The target is a DUF2835 domain-containing protein from Alkalimonas.

Target sequence: MALYQFFLHLSAEECLGYYQGHYRNLIVTAKSGERIQIPAKHFHRFIQKDGIHGLFTILLDKDGKLIKLIKNS

Starting antibody Fv, numbered sequentially along each chain: VH: EVKLQQSGAELARPGTSVKLSCKASGYTFEHYPLQWIKQRPGQGLEWIGAVLILLDLARFSQKFKGKATLTADKSSSTAYMQLSSLSSEDSAVYFCARLQNPNSDDKDSKNTYWGQGTSVTVSA VL: DIVMTQSQKFMSTSIGDRVSITCKASQNYNILIAWYQQKPGQSPKLLIYSGSNRATGVPDRFIGSESGTDFTLTISNMQSEDLADYFCQQTDLRVSAFGAGTKLELK

Modelled complex:
Amino acid sequence: MALYQFFLHLSAEECLGYYQGHYRNLIVTAKSGERIQIPAKHFHRFIQKDGIHGLFTILLDKDGKLIKLIKNS
Amino acid sequence: EVKLQQSGAELARPGTSVKLSCKASGYTFEHYPLQWIKQRPGQGLEWIGAVLILLDLARFSQKFKGKATLTADKSSSTAYMQLSSLSSEDSAVYFCARLQNPNSDDKDSKNTYWGQGTSVTVSA
Amino acid sequence: DIVMTQSQKFMSTSIGDRVSITCKASQNYNILIAWYQQKPGQSPKLLIYSGSNRATGVPDRFIGSESGTDFTLTISNMQSEDLADYFCQQTDLRVSAFGAGTKLELK
């Protein structure tokens, strides 16, 4: 199991592309340097009127599958 | 089962406003754009605009900027359209319709669903 | 705003015919084109989404296709229940618009 933290900043306009499927995955860079591809659907609950902005923690299993995604603040 | 239930017919005087509602059920309301469409008798479909509920954002066709106001209430799963400064040209059936969101987890996320329509009649 | 042009307002056809309804976009934008069927007094019904994908429950005789800015709804083996109005829509919310519609009629 692997745990990573990353910052994510998507504008409201960028989140419009989420609604319409213009992108299906996000690529983020963890604080530790790893590039992580995460299906965009996992960020639904974090969308607000100014987009998505915050520090996130992701827990992956040994095969790289998402176990948990939380917003730290 | 996805359902969009629209408010009842409206009879209005010129120069007044009317507010139409569209209550959604059977899916995660805020995860999909919800559009509004005008149809005059015997005529085609005109796109008015859409609300992106999580973003608290509305998009409008150029023709309907200043005529229509689009809002939504997540707690009641209800979208609203207000039409202002009514004239006879505004007499029509108005539909709400859900657009697809392929990023949603819902099994029917790629479908479009239409409300039954609300008739607005503006007469002197 | 994008303009979606359905150049044929009316089309006369016969049961069993192959019918093609066209829709041309004013700009090469994307394939987020939907096709709808509407019968008198009813709400529109989705037939095709994203240019060529049939919605659930839509008969195989309805075929969506695209080439550049040209989009086509084809009905192979036209049936009496297919007599209706047909509309295309660009569903991208940045540029959304409907075509003016095409009415299928019997000869």
């Amino acid at each position: 199991m692997a745990l990573y933290q990353f910052f994510l900043h998507l504008s409201a306009e960028e989140c419009l592309g989420y609604y319409q499927g213009h992108y299906r995955n996000l690529i983020v860079t963890a604080k530790s340097g790893e590039r992580i591809q995460i299906p965009a659907k996992h960020f639904h609950r974090f969308i607000q009127k100014d987009g998505i902005h915050g520090l996130f923690t992701i827990l992956l299993d040994k095969d790289g599958k998402l176990i948990k995604l939380i917003k730290n603040s | 089962e996805v359902k969009l239930q629209q408010s009842g017919a409206e009879l209005a005087r010129p120069g007044t406003s009317v507010k139409l509602s569209c209550k959604a059920s059977g899916y995660t309301f805020e995860h999909y754009p919800l559009q509004w469409i005008k149809q005059r008798p015997g005529q085609g479909l005109e796109w008015i605009g859409a609300v992106l509920i999580l973003l608290d954002l509305a998009r409008f066709s150029q023709k309907f900027k200043g005529k229509a106001t689009l809002t939504a209430d997540k707690s009641s799963s209800t979208a609203y359209m207000q039409l202002s400064s009514l004239s006879s040209e505004d007499s029509a059936v108005y539909f709400c319709a859900r657009l697809q969101n392929p990023n949603s987890d819902d099994k029917d996320s790629k479908n479009t669903y239409w409300g039954q329509g609300t008739s607005v009649t503006v007469s002197a | 705003d994008i303009v979606m042009t359905q150049s044929q307002k009316f089309m006369s056809t016969s049961i069993g015919d192959r019918v093609s309804i066209t829709c041309k976009a004013s700009q090469n934008y994307n394939i987020l084109i939907a096709w709808y069927q509407q019968k008198p007094g009813q709400s529109p019904k989705l037939l095709i989404y994203s240019g060529s994908n049939r919605a659930t429950g839509v008969p195989d005789r309805f075929i969506g296709s695209e080439s550049g800015t040209d989009f086509t709804l084809t009905i192979s083996n036209m049936q009496s229940e297919d007599l209706a109005d047909y509309f295309c829509q660009q569903t991208d919310l940045r540029v959304s618009a409907f075509g003016a519609g095409t009415k299928l009629e019997l000869k």

All structures and binding effects described here came from computation, and none was measured.

## Step 1: Position 52 in CDR-H2

Heavy-chain L52N made predicted binding much weaker, and the starting design remained the baseline. Leu52 had rested against target Leu16 and Tyr19, whereas the variant could not be reliably placed on the target. Asparagine is similar in size but polar, so this patch probably needed a hydrophobic partner.

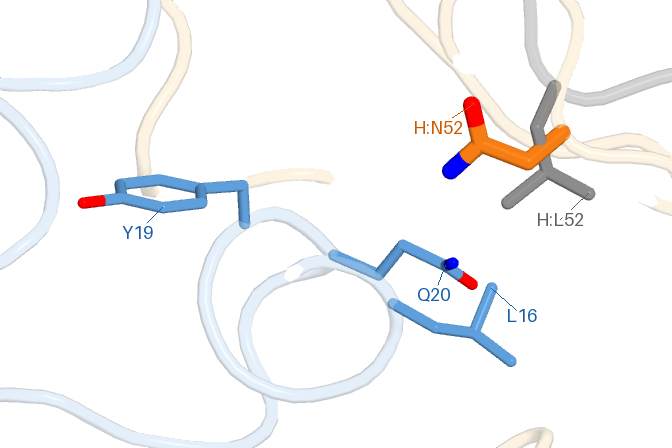
Heavy-chain L52N near target Leu16, Tyr19 and Gln20, with the old side chain gray, the new one orange and the target blue. These views use one predicted model apiece and draw its polar contacts as dashes; the text follows the consensus of the predictions, so the two can differ.

## Step 2: Position 92 in CDR-L3

With light-chain D92S, the antibody was expected to be a stronger binder, and it became the baseline. Asp92 had hydrogen-bonded to target His22, and Ser92 did so through its backbone. Elsewhere, heavy-chain Asn101 gained a hydrogen bond to target His44, while light-chain Thr91 lost one to target Gln20. The small, neutral serine may have let the loops settle more comfortably.

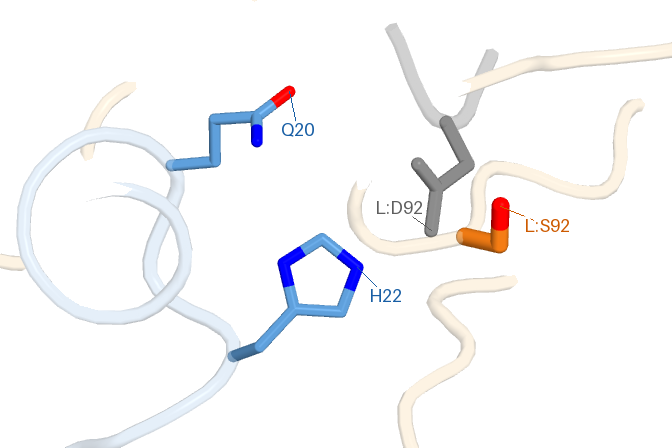
Light-chain D92S beside target Gln20 and His22.

## Step 3: CDR-H1, CDR-H3 and CDR-L1

Predicted binding was stronger with heavy-chain H31D+P33L+S104L and light-chain N30K, and all were kept. Heavy-chain Pro33 had packed against target Tyr19 alone, but the longer Leu33 also reached Leu16 and Gln20. Leu104 lay against target His44, as serine had.

Heavy-chain Asp31 only grazed His44 on the target, where histidine had packed, and light-chain Lys30 gave up asparagine's backbone hydrogen bond to target His22. Extra hydrophobic coverage plausibly outweighed those losses, though no substitution was tested alone.

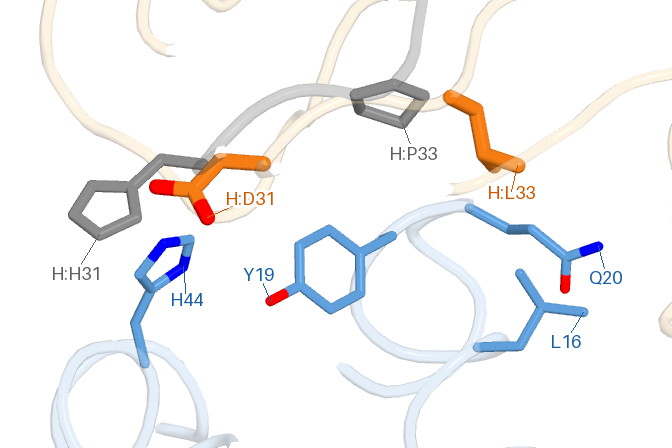
Heavy-chain P33L and H31D with target Leu16, Tyr19, Gln20 and His44.

## Step 4: Position 54 in CDR-H2

Heavy-chain L54W gave weaker predicted binding and was dropped. Leu54 had touched target Ile47. Tryptophan kept that contact, hydrogen-bonded to the Ile47 backbone and reached target Arg45. However, heavy-chain Leu55, Asp56 and Leu57 lost contact with target Cys15, Lys49 and Glu13, respectively. The bulky ring seemed to gain its contacts at the expense of its neighbors.

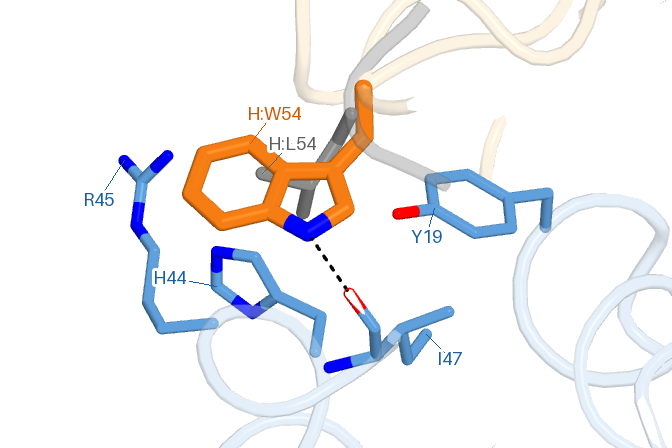
Heavy-chain L54W near target Tyr19, His44, Arg45 and Ile47, with the old binder overlaid on the new pose.

## Step 5: Position 30 in CDR-L1

Light-chain K30W left predicted binding essentially unchanged, so the baseline kept lysine. Lys30 had only brushed target His22, while tryptophan packed against both His22 and Tyr23. The added aromatic contact brought no evident benefit.

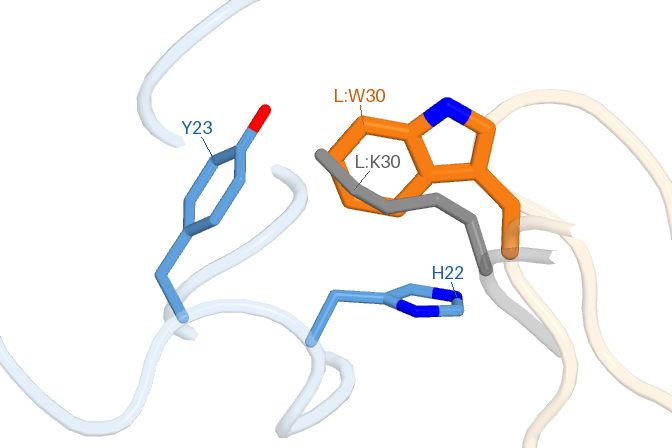
Light-chain K30W beside target His22 and Tyr23.

## Step 6: Heavy-chain positions 57 and 107

The heavy-chain L57I+K107E variant was expected to be a stronger binder and took over as the baseline. Ile57 kept leucine's contacts with target Ala12 and Leu16 but lost Glu13, and heavy-chain Leu55 now reached target Leu16. Position 107 had no lasting target contact with either charge. The branched isoleucine may have fitted the helix better, but the charge reversal could also have contributed.

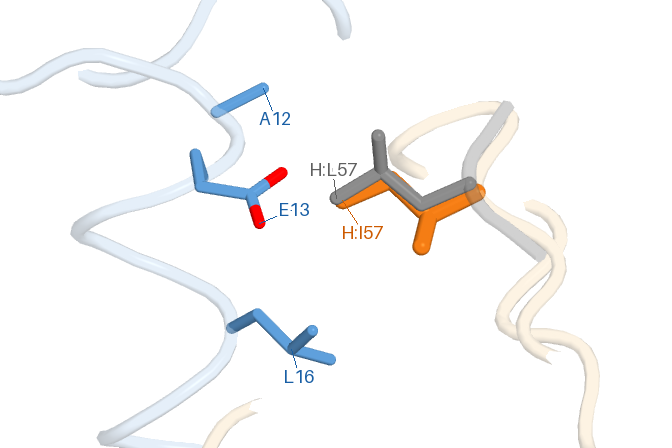
Heavy-chain L57I with target Ala12, Glu13 and Leu16.

## Step 7: CDR-H3, CDR-L1 and CDR-L3

Combining heavy-chain P102R with light-chain L32V+S92G+L93A made predicted binding much weaker, and the set was discarded. No dependable pose emerged. The original residues had gathered around the target stretch from Gln20 to Arg24, with heavy-chain Pro102 hydrogen-bonding through its backbone to Arg24. Arginine there may have been repelled by that like charge, while the smaller light-chain residues probably covered less of target His22.

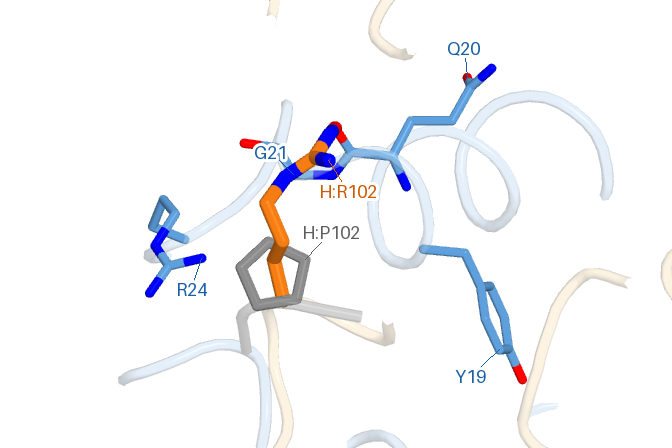
Heavy-chain P102R near target Tyr19, Gln20, Gly21 and Arg24.

## Step 8: CDR-H2, CDR-H3 and CDR-L1

Heavy-chain L54E+N103L with light-chain L32D was expected to be a weaker binder, and the baseline stood. Heavy-chain Asn103 had hydrogen-bonded to target Arg24 and to the backbone of Tyr18 and Tyr23. Leucine packed broadly, reaching target Ala40, Lys41 and His44, but its side chain could not replace those bonds.

Light-chain Asp32 also lost leucine's packing against target Gly21 and His22. A new backbone hydrogen bond between heavy-chain Glu54 and target Lys49 apparently did not compensate.

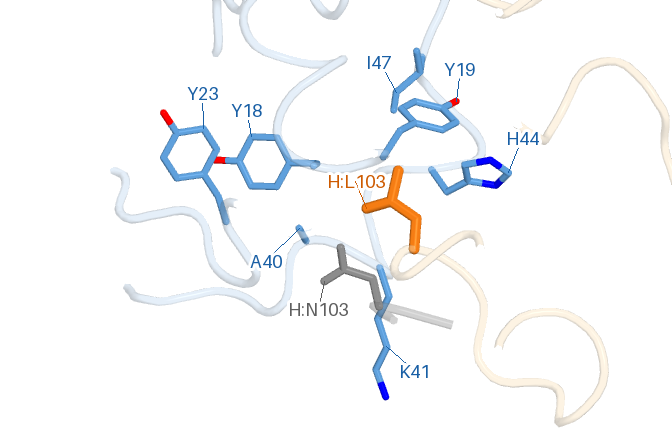
Heavy-chain N103L among target Tyr18, Tyr19, Tyr23, Ala40, Lys41 and His44.

## Step 9: Along CDR-H2

Predicted binding was much weaker for heavy-chain L54I+L55E+R59G, which was set aside. Ile54 gained packing against target Tyr19, but Glu55 lost leucine's contacts with target Cys15, Leu16 and Tyr19. Gly59 removed arginine's salt bridge to target Glu13. Placing a charge by a hydrophobic patch and deleting an ion pair could each have been costly.

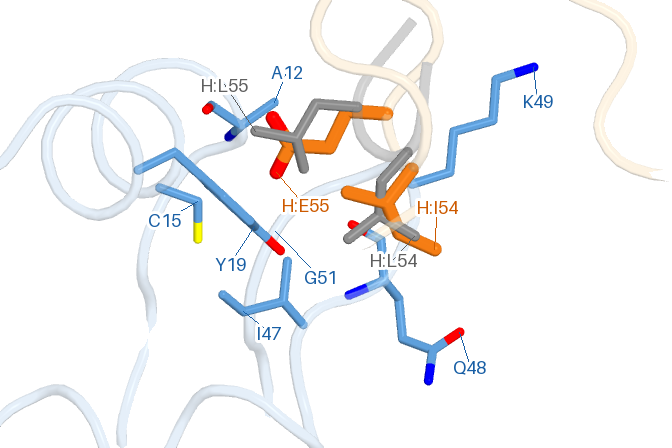
Heavy-chain L55E and L54I near target Ala12, Cys15, Tyr19, Ile47 and Lys49.

## Step 10: Heavy-chain positions 58, 111 and 112

Heavy-chain A58K+N111R+T112D produced stronger predicted binding and became the baseline. None of these positions held a lasting target contact before or after. Elsewhere, heavy-chain Asp31 gained packing against target Tyr19 and heavy-chain Pro102 against target Gln20, a residue that light-chain Thr91 no longer packed against. An indirect effect on loop shape was possible, but the contacts did not establish a cause.

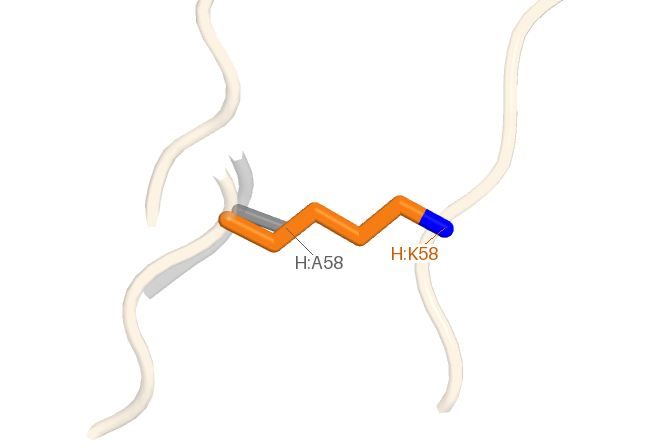
Heavy-chain A58K, with no target residue close enough to be drawn.

## Step 11: CDR-H2 and CDR-L1

With heavy-chain I57L+R59I and light-chain L32M, predicted binding was weaker, so the baseline held. Heavy-chain Leu57 still touched target Ala12 and Leu16, though not Glu13, and light-chain Met32 preserved leucine's contacts. Heavy-chain Ile59 traded the salt bridge with target Glu13 for packing against Leu16. That exchange was a plausible cause, although position 57 had also reverted.

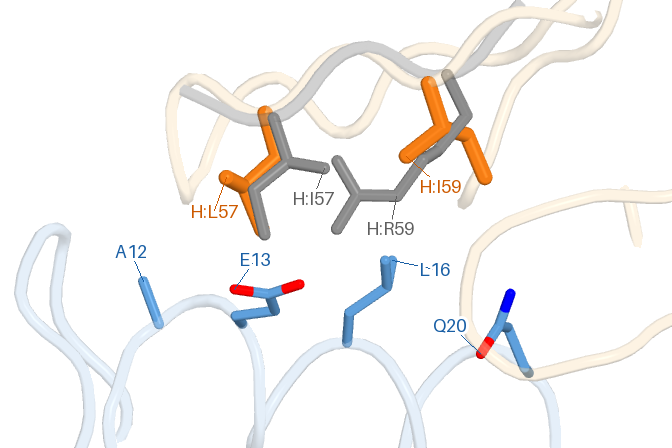
Heavy-chain I57L and R59I with target Ala12, Glu13, Leu16 and Gln20.

## Step 12: CDR-H2, CDR-L1 and CDR-L3

The design carrying heavy-chain L55N and light-chain L32F+R94S was expected to be a much weaker binder and was not kept. Heavy-chain Asn55 left the patch of target Ala12, Cys15 and Tyr19, merely skimming the target loop from Ile47 to Lys49. Light-chain Phe32 kept target His22 but lost Gly21, and light-chain Ser94 could not maintain arginine's salt bridge to target Glu13. As in step 9, a polar residue at heavy-chain position 55 coincided with a lost ion pair, so their effects could not be separated.

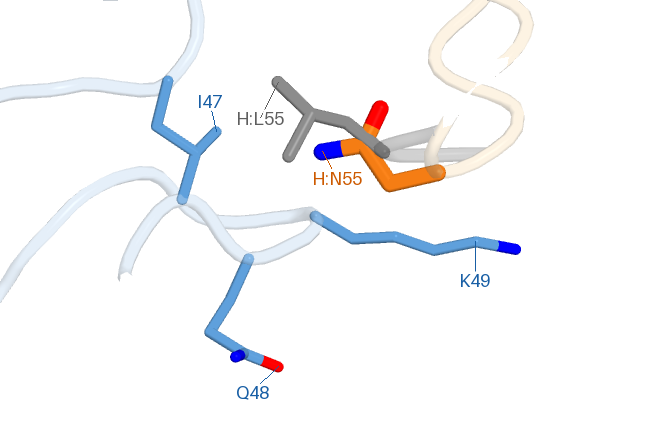
Heavy-chain L55N near target Ile47, Gln48 and Lys49, with the old binder overlaid on the new pose.

## Step 13: CDR-H2, CDR-H3 and CDR-L3

Heavy-chain L52V+L55W+D105Y plus light-chain L93H led to much weaker predicted binding, leaving the baseline in place. The model found no convincing arrangement for the complex. Heavy-chain Leu52 and Leu55 had both packed against target Tyr19, where valine may have been too short and tryptophan too large. Heavy-chain Tyr105 lacked the charge for aspartate's salt bridge to target Lys41, and light-chain His93 replaced a leucine that had lain against target His22 and Tyr23.

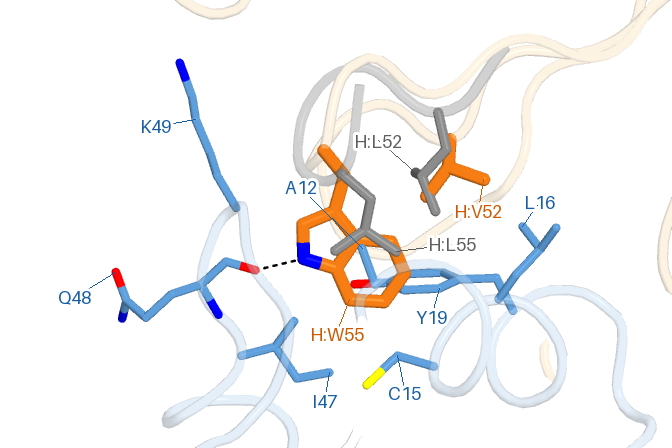
Heavy-chain L55W and L52V near target Ala12, Cys15, Leu16, Tyr19 and Ile47.

## Step 14: CDR-H1, CDR-H3 and CDR-L3

For heavy-chain D31N+N101T+N103Y with light-chain S92E, predicted binding was much weaker, and none was retained. Heavy-chain Asp31 had by then formed hydrogen bonds to target Tyr19 and His44, which Asn31 hardly touched. Heavy-chain Thr101 packed against target Tyr19, and Tyr103 hydrogen-bonded to target His44 but lost asparagine's bonds to target Tyr18, Tyr23 and Arg24. Light-chain Glu92 lost the backbone bond to target His22. New packing again seemed a poor substitute for well-placed hydrogen bonds.

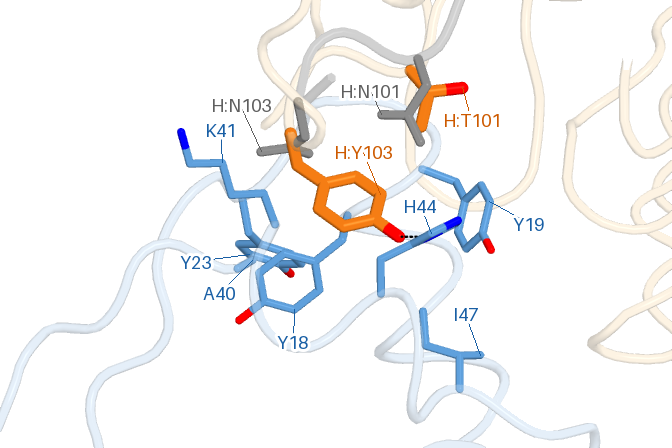
Heavy-chain N103Y and N101T among target Tyr18, Tyr19, Tyr23, Ala40, Lys41 and His44.

## Step 15: CDR-H3 and CDR-L3

Heavy-chain N101L+P102V with light-chain S92A was expected to be a weaker binder and was passed over. Heavy-chain Leu101 gained packing against target Tyr19. Val102 kept the backbone bond to target Arg24 but lost proline's contacts with Gln20 and Gly21, while light-chain Ala92 shifted its backbone bond from target His22 to Gln20. Heavy-chain Asn103 also lost its bond to target Tyr18, suggesting that the rigid proline had helped position it.

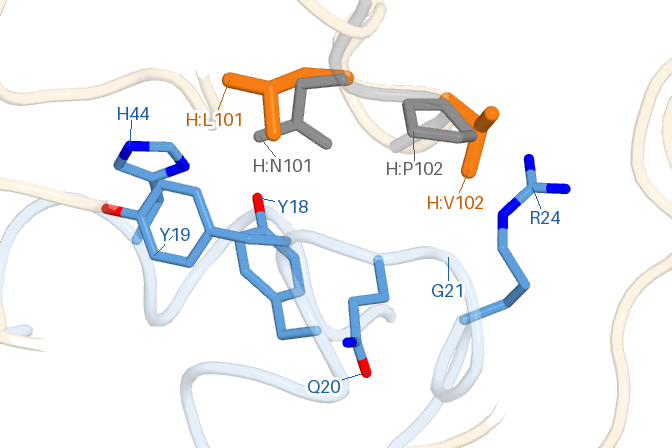
Heavy-chain P102V and N101L near target Tyr18, Tyr19, Gln20, Gly21 and Arg24.

## Step 16: Heavy-chain positions 52 and 54

Predicted binding was weaker with heavy-chain L52M+L54F, and both leucines stayed. Met52 added contact with target Leu16, and Phe54 reached beyond target Ile47 to Gln48 and Lys49. Yet heavy-chain Asp31 lost its hold on target Tyr19, and heavy-chain Asp56 lost target Lys49. As in step 4, an aromatic ring at position 54 may have displaced other contacts.

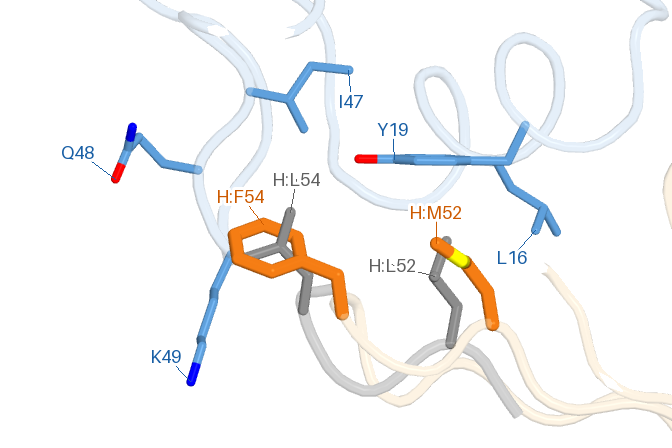
Heavy-chain L54F and L52M with target Leu16, Tyr19, Ile47, Gln48 and Lys49.

## Step 17: CDR-H3 and CDR-L1

Heavy-chain N103P with light-chain I31T+L32Y gave much weaker predicted binding and was rejected. The pose was too uncertain for contacts to be read. Proline lacks the amide side chain with which heavy-chain Asn103 had bonded to the target, and it constrains the backbone. Light-chain Ile31 had scarcely touched target His22, but tyrosine may have crowded the spot where light-chain Leu32 met target Gly21 and His22.

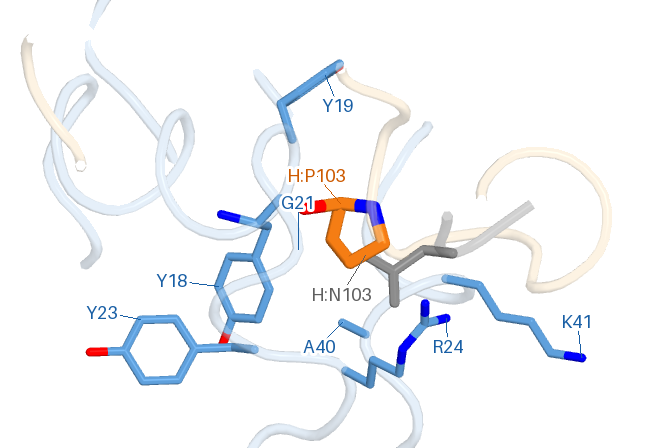
Heavy-chain N103P near target Tyr18, Tyr19, Gly21, Tyr23 and Arg24.

## The resulting design

The best design was the baseline from step 10, which was expected to be a much stronger binder than the start and had a confidently modelled interface. It carried heavy-chain H31D+P33L+L57I+A58K+S104L+K107E+N111R+T112D and light-chain N30K+D92S.

Final sequence: VH: EVKLQQSGAELARPGTSVKLSCKASGYTFEDYLLQWIKQRPGQGLEWIGAVLILLDIKRFSQKFKGKATLTADKSSSTAYMQLSSLSSEDSAVYFCARLQNPNLDDEDSKRDYWGQGTSVTVSA VL: DIVMTQSQKFMSTSIGDRVSITCKASQNYKILIAWYQQKPGQSPKLLIYSGSNRATGVPDRFIGSESGTDFTLTISNMQSEDLADYFCQQTSLRVSAFGAGTKLELK

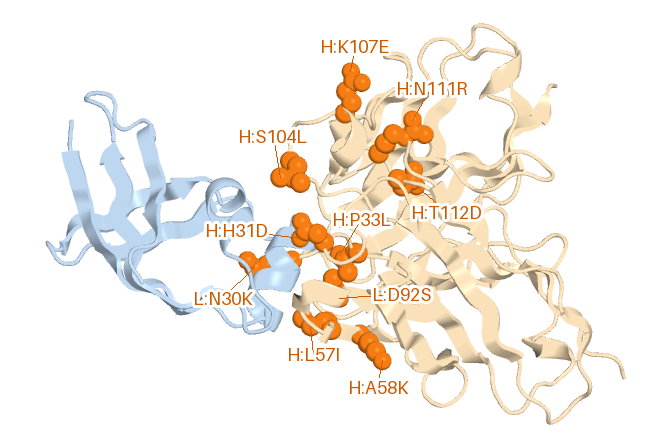
The final complex, with the target pale blue, the binder pale orange and side chains that differ from the start as orange spheres.

## What this target wants

The predictions favored medium-sized hydrophobic side chains over the target helix bearing Ala12, Cys15, Leu16 and Tyr19, supplied by heavy-chain Leu33, Leu52, Leu55 and Ile57. Light-chain Leu32 and Leu93 covered the loop around target His22, where small, neutral light-chain Ser92 was preferred to aspartate.

The favored design also had precise polar partners. Heavy-chain Asn103, next to the rigid Pro102, bonded to target Tyr18, Tyr23 and Arg24, and heavy-chain Asp31 to target Tyr19 and His44. Heavy-chain Arg59 and light-chain Arg94 paired with target Glu13, and heavy-chain Asp105 with target Lys41.

The clearest things to avoid, each shown by a lone substitution, were asparagine at heavy-chain position 52 and tryptophan at 54. Combined substitutions also argued, less directly, against polar residues at heavy-chain position 55 and against trading hydrogen bonds or salt bridges for extra packing.